The target is 2-amino-4-hydroxy-6-hydroxymethyldihydropteridine pyrophosphokinase.

Target sequence: MTTGDAQTNHVYLSLGSNQGNKRKNMITALALLAERAGDITLSAFYETEPWGFDSDHTFLNAVAYLQTTLSPTDLLVLTQQIERELGRTVKSENRIYHDRPIDIDILLYDDLVCETPELTVPHPLMHRRRFVLEPLAEVAPALRHPVLHRTVDELLHAL

Starting minibinder, the first baseline: MREKIRRFANLLSRFIFVGEDAAYFGVEEAKKRFSSEERAELAAALREAFERLFASLRRSADGRVFRFRFDPDDPEDREAVEELIDEIEEALR

The predicted pose of the binder on its target:
């Protein structure tokens, strides 16, 4: 077993759900990732408190550490496929950002620094998002951001 | 196949720590993916995966372990999780 054998990559994904049965959406997406991509180490689930007049706008978020043989491009295709499988987003300018059964973002892929029209890693906003950094710090507090050269824990505390 | 069952057992053990509803959603997903024979193997693997996870959570208790529904250092929560594992093992059959 020499050529084409598993080359394990260390990937961090952010998962989020804000509609329907949020826990079920998260569990379904994670099961598909485990089936199709590799081993998963999961953070706890973090839920925002209801805001304003409508408790249906809360988000449920988690981070998954994934060990996979998939390339960055193949992983992106898979995450997009899972998002489509769990639901179809009705495109509306006012709701496209808030009305998905599941969102799956690639945060980090090994030490890769990549910026193409299709894929940007490290995720460009991860260092500004508490709902990313809190669960990520649970699973990998000492992990260093390959561009910012700070640990996840340091990034979280700088918010 | 054995690797797929191991992967799912590891994931399901974490769903149990997330909570009862997450664990039962995990059973639903297992039924979509595994035959009854494979689910029996999954149930057998689940106890071992849980014990590894539980030991890991206690060792890395730098104030982060309590983000799950169950606290691994609380004897009542340990008993509740073990009862839930028994329920999940039966539900997988």

Every structure and effect described here comes from computational prediction, not from measurement.

## Variant 1

What does Ala22Leu/Glu29Arg/Arg33Val do to the binder? Ala22 rests on target Ile27, Glu29 hydrogen-bonds to target Thr28, and Arg33 forms a salt bridge with target Glu35.

The result is a large predicted loss, with no reliable binding pose. Removing two polar pairings may be responsible, as may the added bulk at position 22.

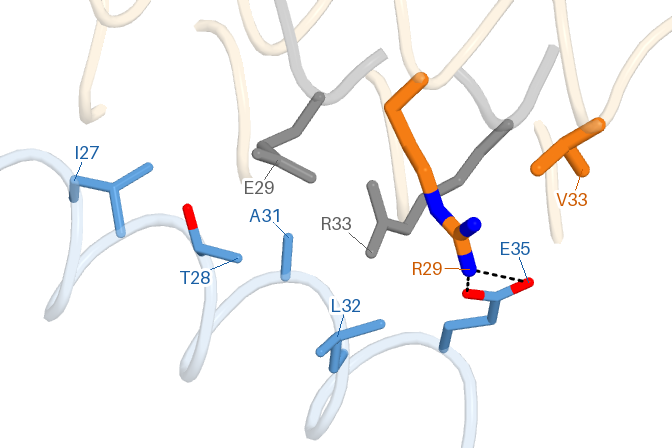
Glu29Arg/Arg33Val near target Thr28, Ala31 and Glu35, with old side chains gray, new ones orange and target residues blue. Here and below, any dashes link polar atoms that lie close in one sampled model; only those that persist from model to model count as bonds in the text.

## Variant 2

How does Arg14Lys/Ala22Leu fare? Arg14 hydrogen-bonds to the backbone of target Leu42, while Ala22 meets target Ile27.

This is a far poorer predicted binder, and its placement is uncertain. Both variants so far share Leu22, hinting at crowding, though lysine may also replace arginine's hydrogen bonding badly.

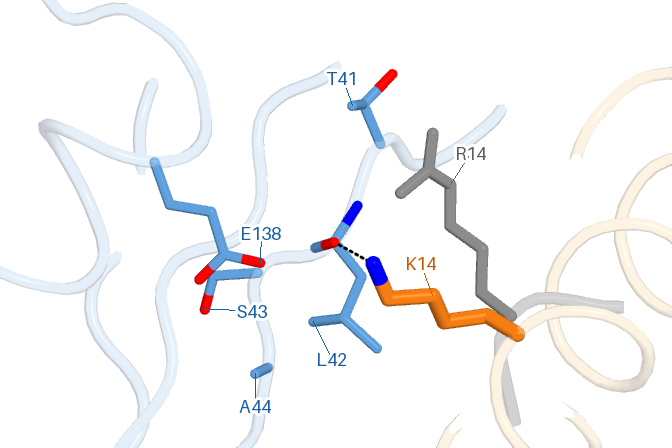
Arg14Lys beside target Thr41, Leu42 and Ser43.

## Variant 3

What follows from Phe15Leu/Asp21Glu/Phe66Pro? Phe15 lies against target Ile27, Leu30 and Leu42, Asp21 pairs with target Arg23, and Phe66 has no stable contact.

A predicted gain makes this the baseline. Leu15 retains only target Ile27, Glu21 adds packing to its salt bridge, and Pro66 grazes target Glu138. A smaller residue at 15 and a longer acid at 21 may seat the helices better, but no edit is isolated.

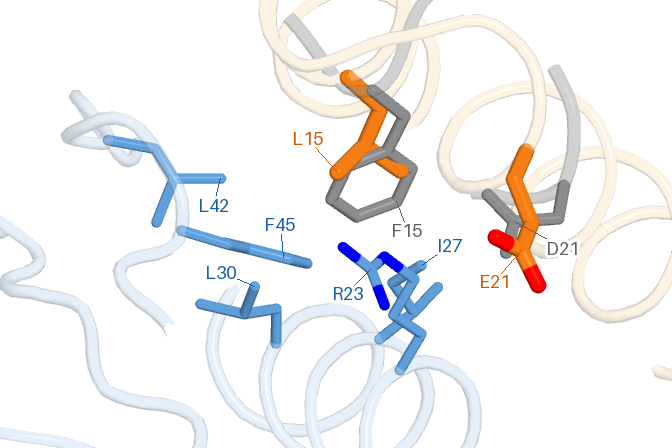
Phe15Leu/Asp21Glu with target Arg23, Ile27, Leu30 and Leu42.

## Variant 4

Does Val18Leu/Phe25Leu/Arg64Lys make a difference? Val18 touches target Phe45, Phe25 spans target Asn21, Arg23, Lys24 and Ile27, and Arg64 has no regular partner.

Predicted binding is about the same, so the baseline stays. Leu18 adds target Ala44, Leu25 gives up target Asn21, and Lys64 remains free. Leucine apparently preserves enough of both nonpolar contacts.

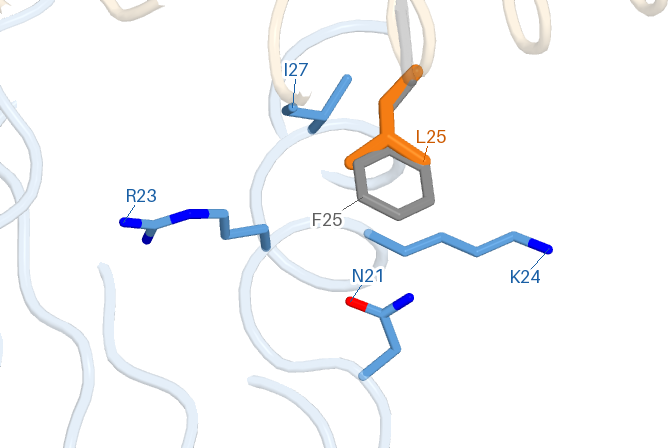
Phe25Leu with target Asn21, Arg23, Lys24 and Ile27.

## Variant 5

What about Phe25Leu/Leu57Arg? Phe25 covers the patch around target Lys24, while Leu57, in the third helix, makes no lasting target contact.

The prediction hardly moves, and neither edit is kept. Leu25 again holds target Arg23, Lys24 and Ile27, and Arg57 finds no partner. An aromatic ring seems optional at 25.

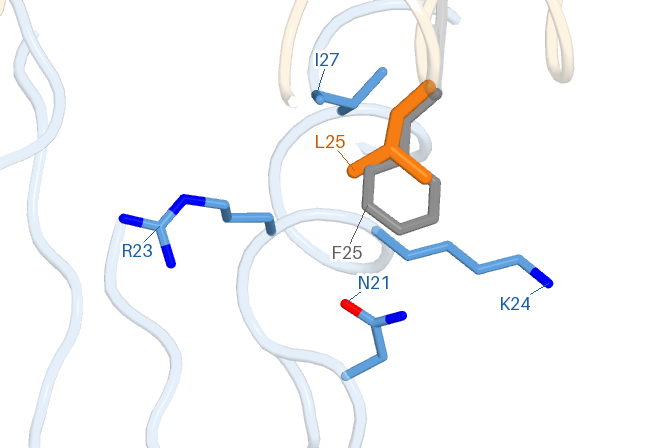
Phe25Leu beside target Asn21, Arg23, Lys24 and Ile27.

## Variant 6

How does the binder respond to Ala22Ser/Phe68Glu? In this baseline, Ala22 only brushes target Ile27 and Phe45, and Phe68 has no consistent contact.

There is no clear predicted change, and the baseline stands. Ser22 hydrogen-bonds to target Arg23, and Glu68 skims target Thr41. Serine's tolerance fits the idea that position 22 suits small side chains.

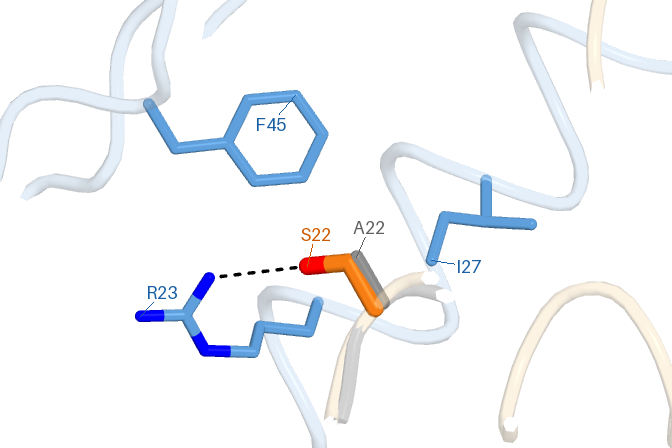
Ala22Ser among target Arg23, Ile27 and Phe45.

## Variant 7

What happens with Leu11Trp/Glu29Asp? Leu11 sits on target Leu30 and Ala31, and Glu29 hydrogen-bonds to target Thr28 while touching Ala31.

The predicted loss is large, leaving no trustworthy pose. Tryptophan may be too bulky against the target helix, or aspartate too short to reach Thr28.

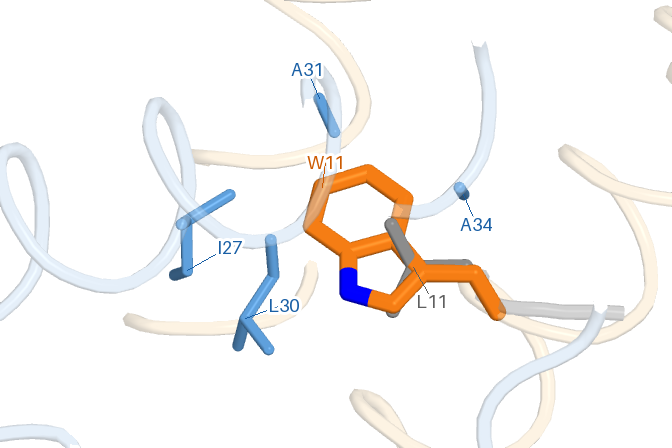
Leu11Trp, overlaid on the earlier design's pose, with target Ile27, Leu30, Ala31 and Ala34.

## Variant 8

Where does Arg7Lys/Glu28Gly lead? Arg7 hydrogen-bonds to the backbone of target Ala34 and Glu35, whereas Glu28 has just a glancing contact with target Lys24.

It yields a much poorer predicted binder. Lys7 loses those hydrogen bonds, and Gly28 has no stable contact. Charge alone probably cannot replace arginine's branched set of donors, although glycine could also loosen the second helix.

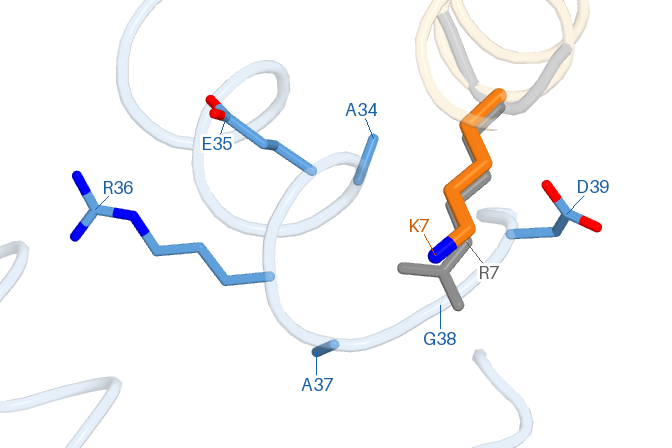
Arg7Lys near target Ala34, Glu35 and Asp39.

## Variant 9

What is the effect of Phe8Tyr/Arg14Gln/Phe68Glu? Phe8 grazes target Ala31, Arg14 now hydrogen-bonds to the backbone of target Ile40, and Phe68 lacks a steady partner.

Predicted binding stays roughly level, so the baseline is unchanged. Tyr8 settles onto target Ala31, and Gln14 bonds to the backbone of both target Ile40 and Leu42. Glu68 lies near target Glu138, where repulsion may offset those contacts.

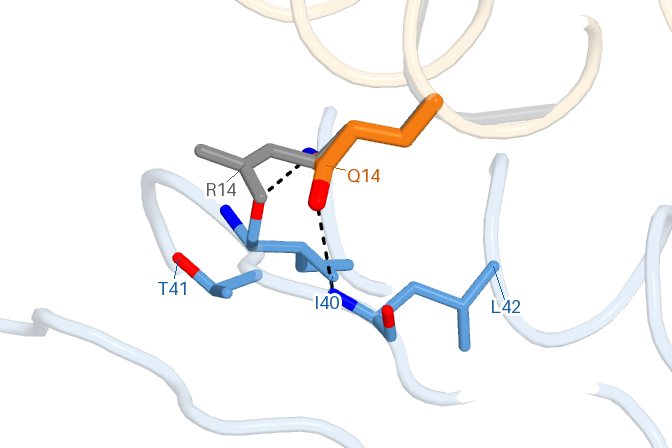
Arg14Gln with target Ile40, Thr41 and Leu42.

## Variant 10

How does Glu29Ala/Arg64Ile/Arg69Lys compare? Glu29 engages target Thr28 and Ala31, while neither loop arginine holds a consistent contact.

A large predicted loss follows. Ala29 only brushes target Ala31, Ile64 grazes target Val139 and Pro141, and Lys69 stays free. The missing hydrogen bond to target Thr28 is a likely cause, since every replacement of Glu29 accompanies a large loss, though always alongside other edits.

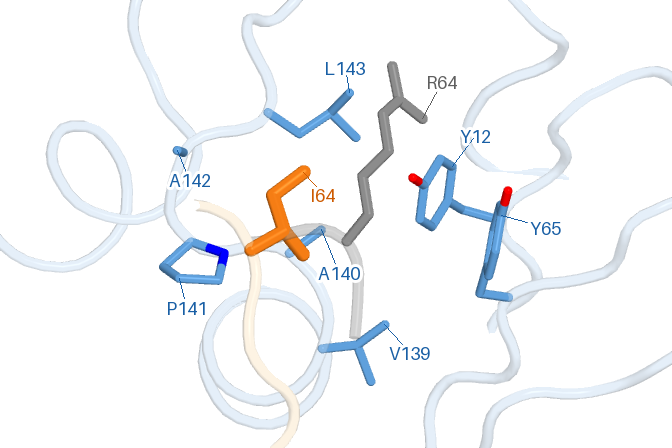
Arg64Ile near target Val139, Ala140 and Pro141.

## Variant 11

What comes of Arg7Tyr/Arg14Lys/Val65Leu? Arg7 bonds to the backbone of target Ala34 and Glu35, Arg14 to that of target Ile40, and Val65 has no regular contact.

The variant is a far poorer predicted binder. Tyr7 lies against target Gly38 and Asp39, Lys14 just skims target Thr41 and Leu42, and Leu65 remains unengaged. Both positions lose their backbone hydrogen bonds, which plausibly anchor the first helix.

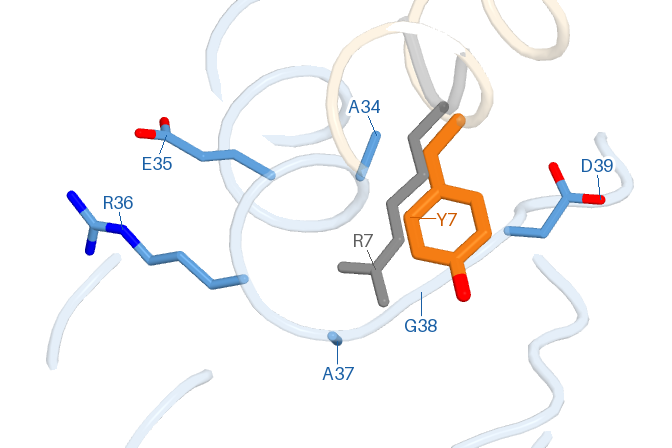
Arg7Tyr with target Ala34, Glu35, Gly38 and Asp39.

## Variant 12

What does Phe8Tyr/Arg14Gln do? Phe8 lightly touches target Ala31, and Arg14 bonds to the backbone of target Ile40 and rests on Thr41.

The pair gives a predicted gain and becomes the baseline. Tyr8 packs against target Ala31, and Gln14 bonds to the backbone at target Ile40 and Leu42, perhaps helped by an amide that can both donate and accept. Binder Arg67 also reaches the backbone of target Leu42. Variant 9 differs only by Phe68Glu, so that edit cancels the predicted benefit.

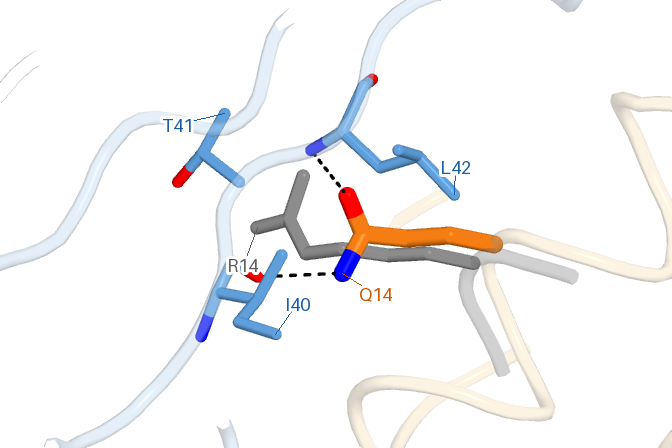
Arg14Gln beside target Ile40, Thr41 and Leu42.

## Variant 13

How does Tyr8Ile/Arg64Met/Phe68Ala turn out? Tyr8 contacts target Ala31 and Arg64 now touches target Pro141. Phe68 rests on target Ser43, and its backbone hydrogen-bonds to target Glu138.

This is a poorer predicted binder. Ile8 keeps its contact, but Met64 disengages, Ala68 only grazes target Glu138, and binder Arg67 loses its bond to target Leu42. A loosened binder loop is the likely explanation.

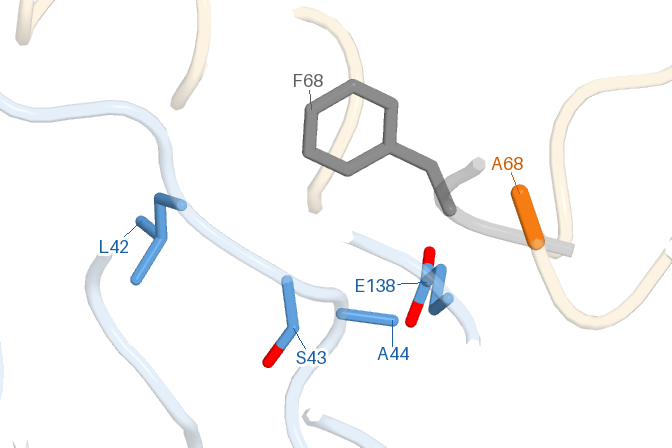
Phe68Ala near target Ser43 and Glu138.

## Variant 14

What results from Gln14Leu/Phe68His? Gln14 bonds to the backbone of target Ile40 and Leu42, and Phe68 contacts target Ser43 and Glu138.

The outcome is a large predicted loss. Leu14 touches target Ile40 and Thr41, but its side chain cannot hydrogen-bond. His68 meets target Ala44 and bonds to target Glu138, so suspicion falls mainly on position 14.

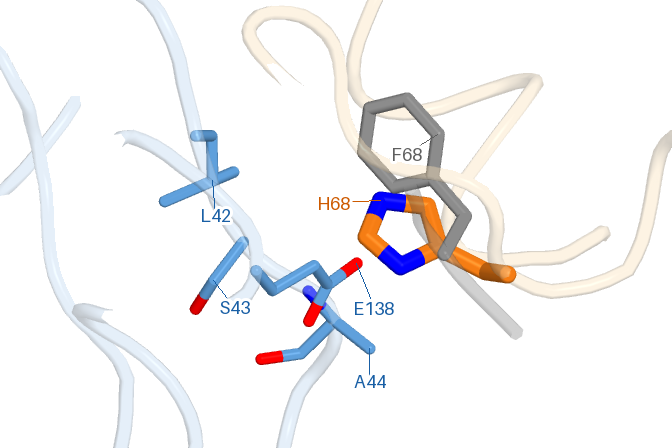
Phe68His with target Ser43, Ala44 and Glu138.

## Variant 15

What does Tyr8Phe/Gln14Arg/Leu15Phe change? Tyr8 touches target Ala31, Gln14 bonds to the backbone of target Ile40 and Leu42, and Leu15 meets target Ile27.

Restoring these starting residues brings a large predicted loss. Phe8 keeps target Ala31 and Phe15 regains target Leu30 and Leu42, but Arg14 bonds only to target Leu42. Binder Lys4 and Arg7 lose their bonds to target Glu35, suggesting that the bulkier residues shift the first helix.

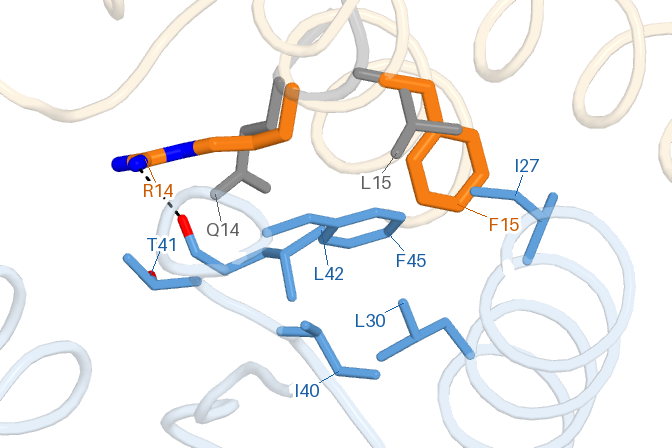
Gln14Arg/Leu15Phe with target Ile27, Leu30, Ile40 and Leu42.

## What the predictions favor

The best design is variant 12, carrying Phe8Tyr/Arg14Gln/Phe15Leu/Asp21Glu/Phe66Pro. It is a far better predicted binder than the start, with a confidently modelled interface.

Final sequence: MREKIRRYANLLSQLIFVGEEAAYFGVEEAKKRFSSEERAELAAALREAFERLFASLRRSADGRVPRFRFDPDDPEDREAVEELIDEIEEALR

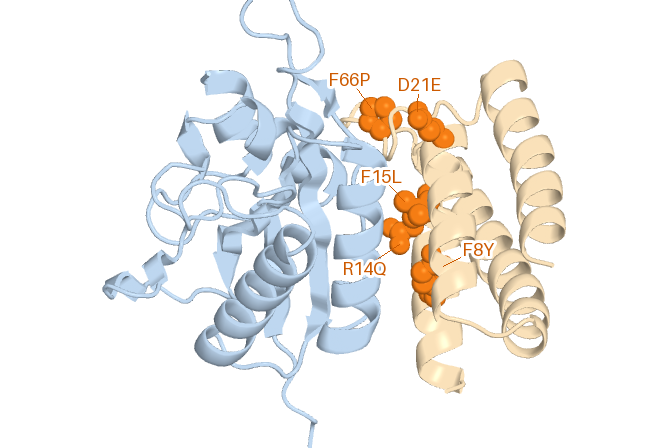
The final complex, with the target pale blue, the binder pale orange and side chains that differ from the start as orange spheres.

The predictions favor hydrogen bonds to the target's backbone, from binder Arg7 to Ala34 and Glu35 and from binder Gln14 to Ile40 and Leu42. They also favor glutamates at binder positions 29 and 21, facing target Thr28 and Arg23.

Target Ile27, Leu30 and Ala31 appear to suit leucines at binder positions 11 and 15, with Tyr8 alongside. In the binder, position 22 seems best kept small, position 25 accepts phenylalanine or leucine, and Phe68 appears to support the loop's contacts.

Because edits come in groups, these preferences are largely inferred. The predictions argue against bulk at binder positions 11, 15 and 22, lysine or leucine at 14, replacing Arg7 or Glu29, and an acid at 68 near target Glu138.